# Fitting a minibinder to a PepSY-like domain

The binder covers a surface built mostly from beta strands, where valines and isoleucines lie among charged side chains. This surface belongs to the putative beta-lactamase-inhibitor-like PepSY-like domain-containing protein.

Target sequence: MKNVLLLFVFLCSGYLMAQEGIAMKEVVTPPEVVRFAFEKQYPNKTAVWAMEYVGDDNDEMRYEAKFNLTTKTKALSVYDNLGNLKATETQIPLSQLPPKAQAYLKQNYPAKAIREIAIVVDDKNKTTYEVGIEKKTKFYDVVFDKNGGFDVIIQKD

Starting binder, 67 residues in three helices: MDYFEIFRQSRGVEGLEATEKMRRFQAILKKAEASGQPLSPEDEAELERLAAYFERYRRRRARRRAQ

This is the structural model for those sequences.
């Protein structure tokens, strides 16, 4: 009786440990089909790979390749487990934001608060601009549409 | 810890998902503000689900920072 209860506890613990892994982003080795898709798109680039889950049930796998597009420009690309490209994100300078977004940032934030600026293109060719803001110990994304109109702000930490 | 790495690691499809959910959250609040009425039970439940999503989102971010 007592040993059977301990066995159930061990079995349940294994299940709970697997569920905890779903919530964490880890450095990984991607599936071969994903690696080939990246290498075809970005020949001669070396990526650090991570995996994460998305979707309403947090059960859709995504592989993120982080790499240097140039010595000064960081980028990432996101793939599903079949190697389909889902999005790209490329670091850009402030001057490459649409003028409306540049004006919004100058009006609302000191220059030192602006940390990272990126253009994002999804798998439907929709473009947004995402601007990382650091305010004390908290981090935010300010999102602009393709025309530089303010969209949303998201607290990341 | 490099805070710029946090911004890069959270981009892509995860960032698009967070954007869509924030749009929905703000739309509910804006509707309530414009109407001057209390939230419907359905809207209140949706706000609770969206708040839970952002809490999990921020926890994932914090765990990646700690690695």
């Amino acid at each position: 009786m007592k040993n059977v209860l301990l066995l159930f506890v061990f079995l349940c613990s294994g299940y709970l440990m697997a569920q905890e892994g779903i919530a964490m982003k880890e450095v990984v080795t991607p599936p071969e089909v994903v690696r080939f898709a990246f290498e075809k798109q970005y020949p001669n680039k070396t990526a650090v790979w991570a995996m994460e889950y998305v979707g309403d049930d947090n059960d859709e796998m995504r592989y993120e390749a982080k790499f240097n597009l140039t010595t000064k420009t960081k980028a990432l690309s996101v793939y599903d487990n079949l190697g389909n490209l889902k999005a790209t994100e490329t670091q850009i300078p402030l001057s490459q934001l649409p003028p409306k977004a540049q004006a919004y940032l100058k009006q609302n934030y000191p220059a030192k608060a602006i940390r990272e600026i990126a253009i994002v293109v999804d798998d439907k060719n929709k473009t947004t601009y995402e601007v990382g803001i650091e305010k004390k110990t908290k981090f935010y994304d300010v999102v602009f549409d393709k025309n530089g109109g303010f969209d949303v702000i998201i607290q990341k930490d | 810890m490099d805070y710029f790495e946090i911004f890069r690691q959270s981009r892509g499809v995860e960032g698009l998902e967070a954007t869509e959910k924030m749009r929905r959250f703000q739309a509910i609040l804006k509707k309530a503000e414009a109407s001057g009425q209390p939230l419907s039970p359905e809207d209140e439940a949706e706000l609770e689900r969206l708040a839970a999503y952002f809490e999990r989102y921020r926890r994932r971010r914090a765990r990646r920072r700690a690695q």

All structures and outcomes here come from computing and comparing models, and none is measured. Each variant is made from the best design so far, called the template, and judged against it.

## Helix 2 and the stretch leading into it

Q: Does T19→Y, in helix 2, make this a better or a worse binder?

A: A far worse one, by prediction. T19 rests against target V143. Tyrosine may be too bulky in this arrangement, but the variant cannot be placed reliably enough to tell.

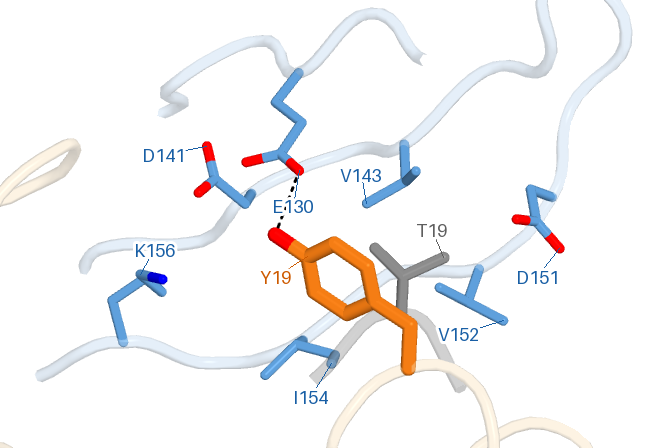
T19→Y near target V143 and D151, with the old side chain gray, the new one orange and target residues blue. These views use one predicted model apiece and draw its polar contacts as dashes; only those that persist from model to model count as bonds in the text.

Q: Is the variant with S10→W in the loop and V13→A in helix 2 worse at binding than the template?

A: No, it is predicted to be better, and becomes the template. The binder shifts, and W10 grazes target K66. A13 gives up target V54 and V78 but makes a backbone hydrogen bond to E64, perhaps because a smaller residue can approach closer. Either mutation could be responsible.

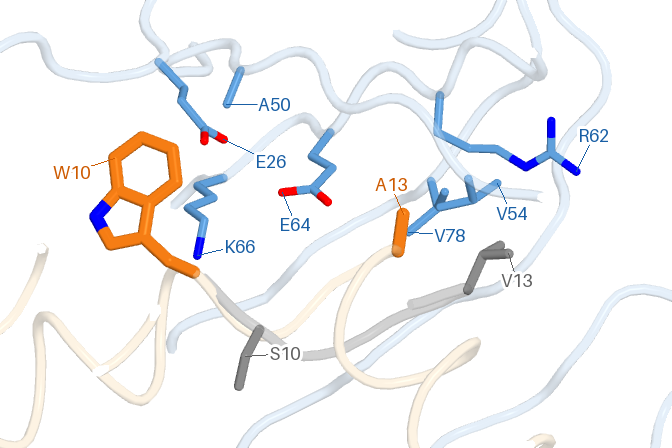
V13→A and S10→W with target R62, E64 and K66.

Q: Would the variant with E5→D in helix 1 and K21→R in helix 2 outcompete the template?

A: Plausibly not; the models look evenly matched, so the template stays. D5 gains a salt bridge to target K74, while R21 keeps the bridge to target D56 and adds a hydrogen bond to G55. Exposed polar contacts may gain little over contact with water.

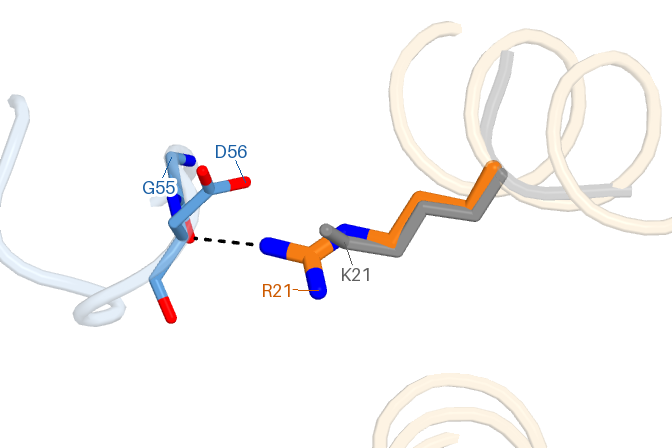
K21→R beside target G55 and D56.

Q: Assuming the helix 2 variant F25→R were built, would it beat the template?

A: Most likely yes, the prediction says, and R25 is carried forward. Neither side chain holds a lasting contact with the target, so contacts do not explain the gain.

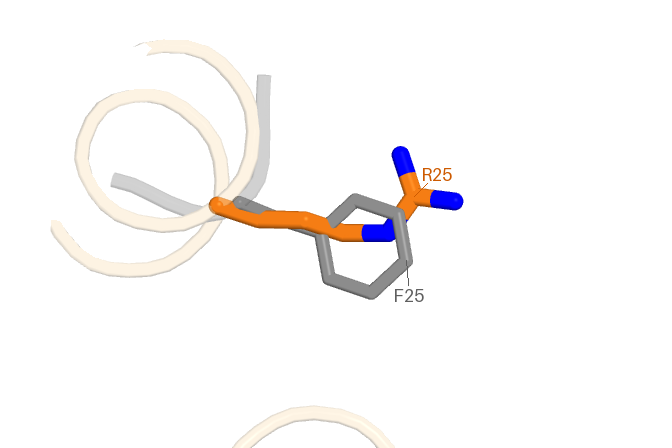
F25→R, with no target residue close enough to draw.

Q: If the binder carried R8→K in helix 1 and Y57→R in helix 3, would binding get stronger?

A: No, it is expected to weaken greatly. K8 reaches target E116, but position 57 trades packing against target I154 and K156 for a hydrogen bond to the Q155 backbone. Losing the aromatic ring may be the cost.

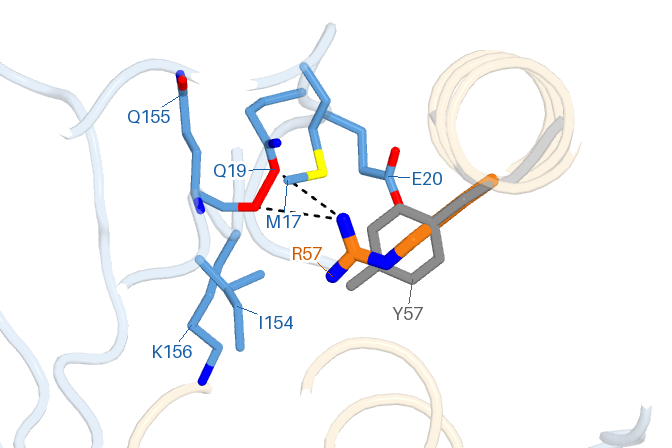
Y57→R near target I154, Q155 and K156, with the old binder laid onto the new pose.

## Around the binder's loop

Q: Do G12→K in the loop and M22→V in helix 2 make a better or a worse binder?

A: A far worse one, as modelled. K12 forms salt bridges to target E89 and E130, but the backbone bond to E89 goes, and binder R11 loses target E130. The shorter V22 misses target I154. The new charge pairs apparently cannot repay these losses.

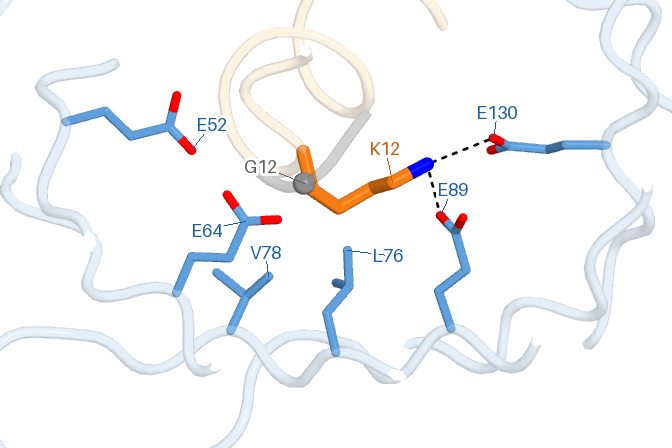
G12→K among target E64, E89 and E130.

Q: Is the variant with W10→S in the loop and E14→S in helix 2 worse than the template?

A: No, it is computed to be equivalent, and is not kept. In the current template, W10 lies across target K74, A75, L76, Q91 and E116, and serine forfeits that packing. S14 replaces a like-charge encounter with target E52 by a hydrogen bond, so loss and gain may cancel.

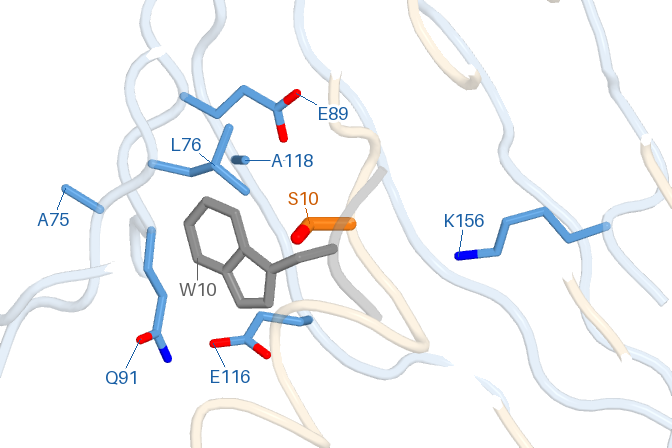
W10→S with target A75, L76, Q91 and E116.

Q: Would the variant with R8→Y, G12→Y and, in helix 3, R61→E outcompete the template?

A: No, it is predicted to lose. Both tyrosines only brush the target, and E61 still lies against target K156. Position 12 again loses its backbone bond to target E89, suggesting that this turn suits glycine.

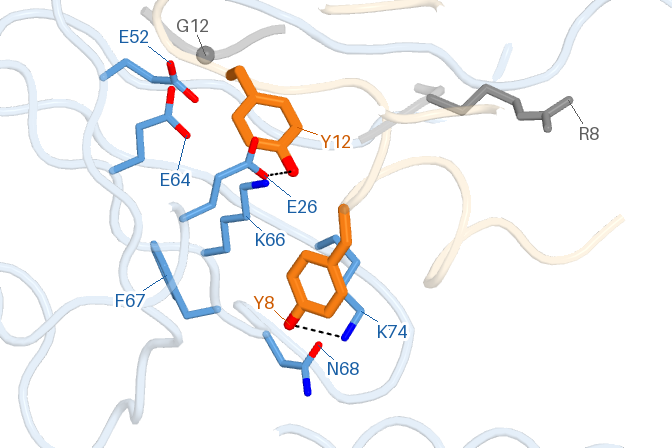
G12→Y and R8→Y near target E64 and K66.

Q: If built, would the variant with W10→S and A13→P beat the template?

A: Probably not; its model falls short. S10 exchanges tryptophan's broad packing for contact with target K156. P13 packs against target E52, R62, E64 and V78 but loses the backbone bond to E64, plausibly because proline has no amide hydrogen.

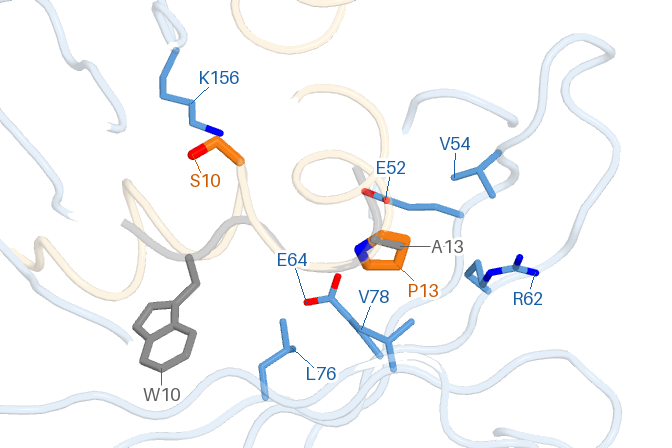
A13→P and W10→S with target E52, E64 and K156.

Q: If the binder carried Q9→Y in helix 1 and R61→H in helix 3, would binding strengthen?

A: No, predicted binding stays about the same, and the template stands. Y9 gains packing on target F139 and a backbone bond to K156, while H61 eases charge repulsion with that lysine. Binder L16 leaves target A87, possibly offsetting this.

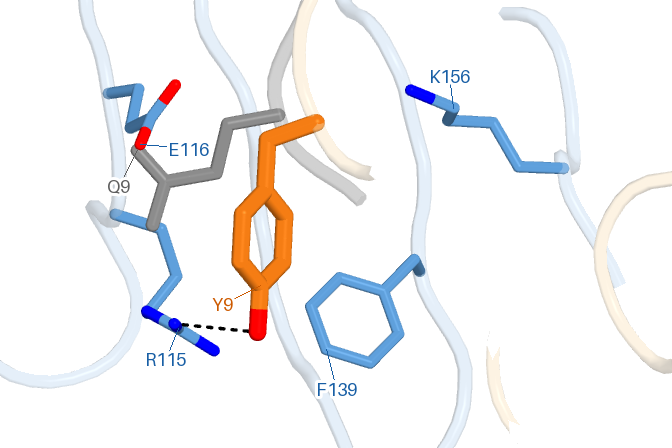
Q9→Y beside target F139 and K156.

## Helices 2 and 3 along the target's strands

Q: Do R24→L in helix 2 and A62→I in helix 3 make the binder better or worse?

A: Far worse, by prediction. Leucine cannot keep R24's salt bridge to target D56, whereas A62 only skims target D157. The lost charge is a plausible cause, but the variant's placement is too uncertain to say.

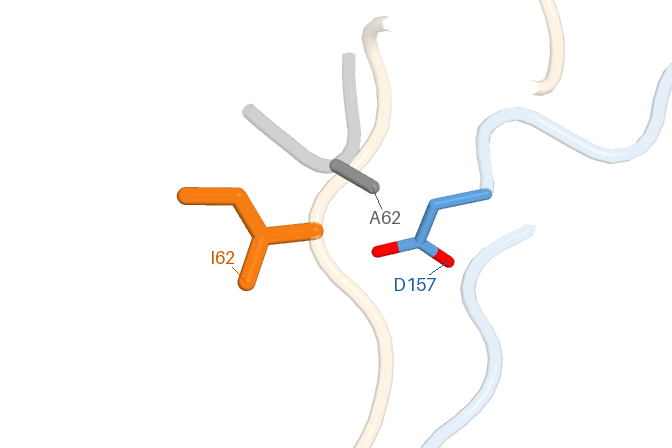
A62→I near target D157, with the variant laid onto the template's pose.

Q: Is the helix 2 variant with R23→E and R24→E worse at binding than the template?

A: Yes, it is computed to be much worse. The arginines pair with target D151 and D56, respectively. Glutamates would presumably repel both, and no dependable binding arrangement emerges.

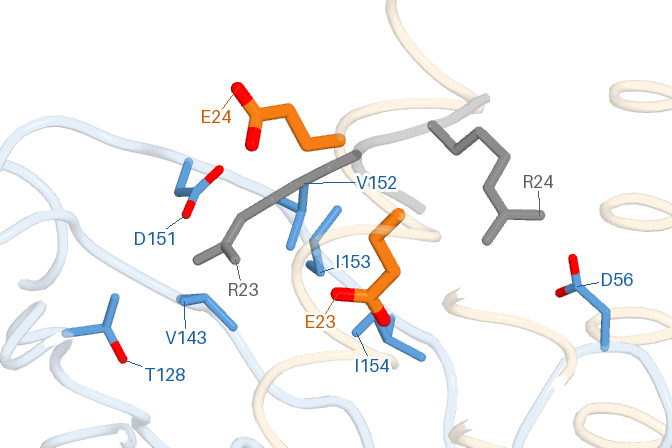
R23→E and R24→E near target D151 and D56, with the variant laid onto the template's pose.

Q: Would the variant with E14→H, M22→W and, in helix 3, R58→L outcompete the template?

A: No, it is expected to lose heavily. H14 bonds to target E52 and W22 retains target V152 and I154, but L58 abandons target Q155, K156 and D157. The binder also shifts, perhaps to fit the tryptophan, and G12 loses target E89.

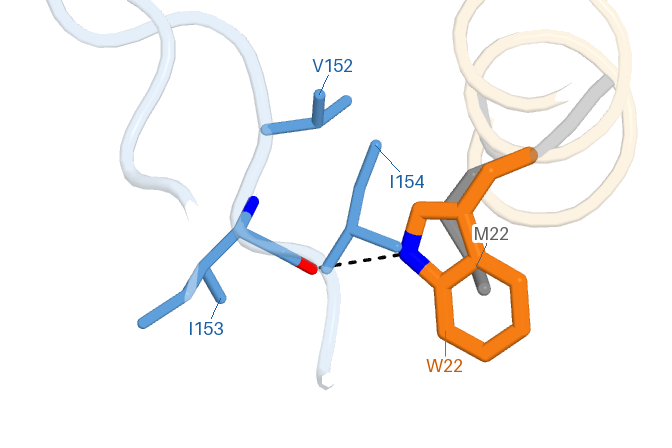
M22→W against target V152, I153 and I154, with the old binder laid onto the new pose.

Q: Assuming the variant with A13→V and E14→S were built, would it beat the template?

A: Probably not; it is predicted to fall short. S14 hydrogen-bonds to target E52 and V13 regains target V54 and V78, but their backbone bonds to target E52 and E64 disappear. Branched valine may hold the helix tip too far out.

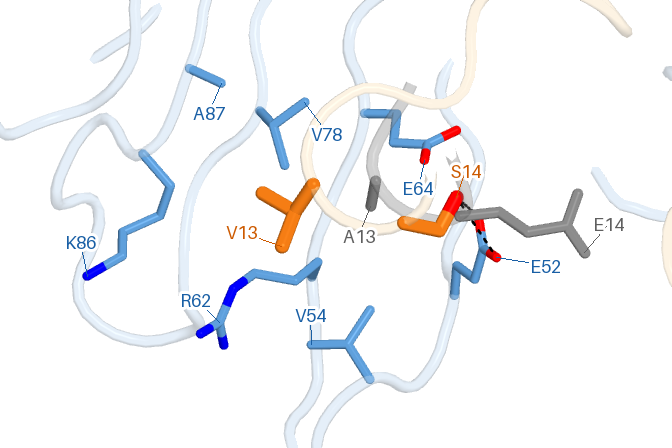
A13→V and E14→S with target E52, V54, E64 and V78.

Q: With E17→S in helix 2 and Y57→Q in helix 3, would binding get stronger?

A: No, modelled binding weakens sharply. S17 still touches target V54 but loses the hydrogen bond to the G55 backbone, and Q57 lets go of target I154 and K156. Either loss could matter.

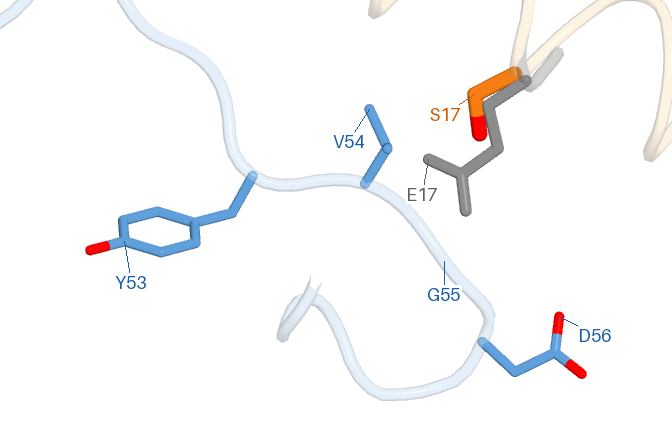
E17→S beside target V54 and G55.

Q: Do Q9→N, E14→S and T19→Y together make a better or a worse binder?

A: A better one, by prediction, and all three join the template. N9 packs against target E116 and F139, and S14 bonds to target E52 without glutamate's repulsion. Y19 extends beyond target V143 to T128 and V152, and hydrogen-bonds to K126 and D151. Tyrosine alone fares badly in the starting design, so its fit probably depends on the other mutations and the shifted pose.

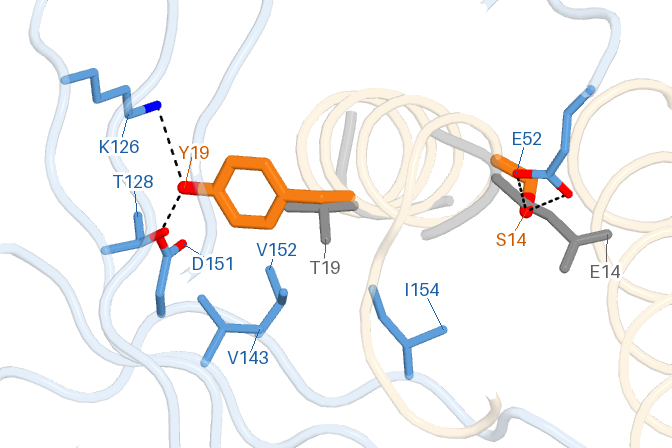
T19→Y and E14→S with target E52, K126, V143 and D151.

## Helix 3 and the target's C-terminus

Q: Is the helix 3 variant with R58→E, R64→K and R65→M worse than the template?

A: Yes, far worse in the prediction. K64 preserves the salt bridge to target E52, but E58 loses target Q155, K156 and D157. M65 touches target D157 without arginine's salt bridge. This acidic chain end seems to prefer positive partners.

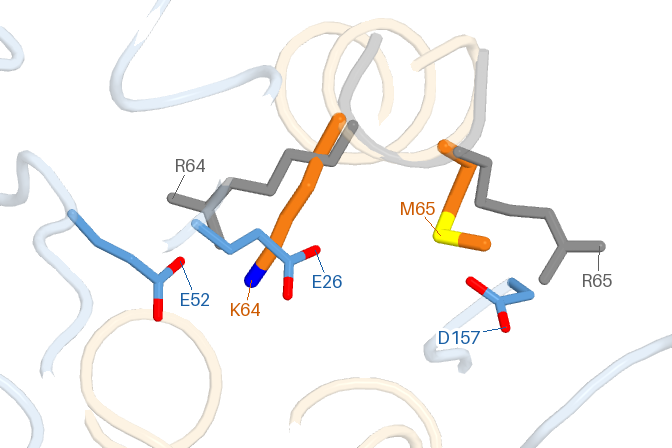
R64→K and R65→M near target E52 and D157, with the old binder laid onto the new pose.

Q: Would the variant with E17→S, A62→R and R65→I outcompete the template?

A: No, it is predicted to lose by a wide margin. Binder R62 and I65 both touch target D157, but the salt bridge to it and the packing on target F139 are gone. S17 again loses target G55, so either helix could be responsible.

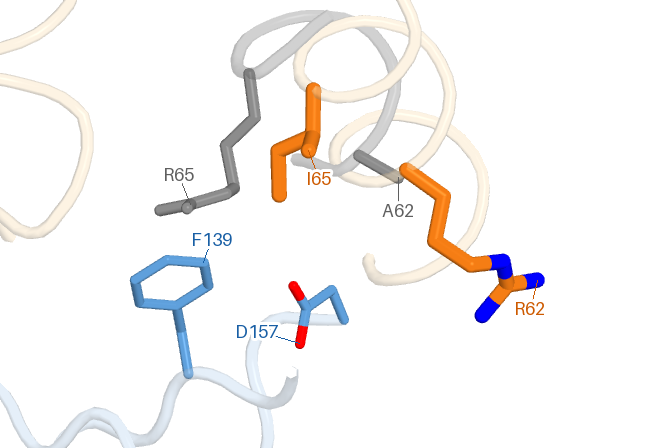
R65→I and A62→R with target F139 and D157.

## The whole interface

The best design carries Q9→N, S10→W, V13→A, E14→S, T19→Y and F25→R. Its interface is modelled with confidence, and it is predicted to bind far better than the starting binder.

Final sequence: MDYFEIFRNWRGASGLEAYEKMRRRQAILKKAEASGQPLSPEDEAELERLAAYFERYRRRRARRRAQ

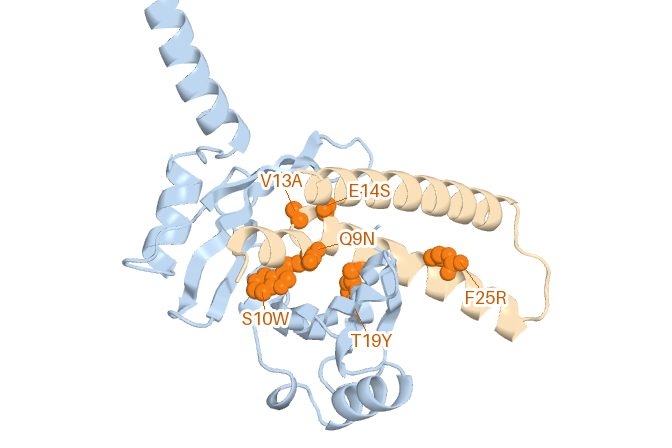
The final complex, with the target pale blue, the binder pale orange and side chains that differ from the start as orange spheres.

Most mutations come in groups, so individual preferences are inferences. Around the binder's loop, the predictions favor small residues, G12, A13 and S14, whose backbones bond to target E89, E64 and E52. Beside them, aromatic W10 supplies broad packing.

Along the binder's helices, they favor flexible, nonpolar M22 and aromatic Y57 against target I154, and E17 reaching target G55. Y19 suits the patch around target V143 and D151 only in some designs. Arginines are favored at binder positions 23, 24, 58 and 65, near target D151, D56 and D157, and at 25 for reasons the contacts leave open.

The predictions argue against large residues at binder position 12, valine or proline at 13, losing the ring at 57, and neutralizing or reversing the charges that face the target's aspartates.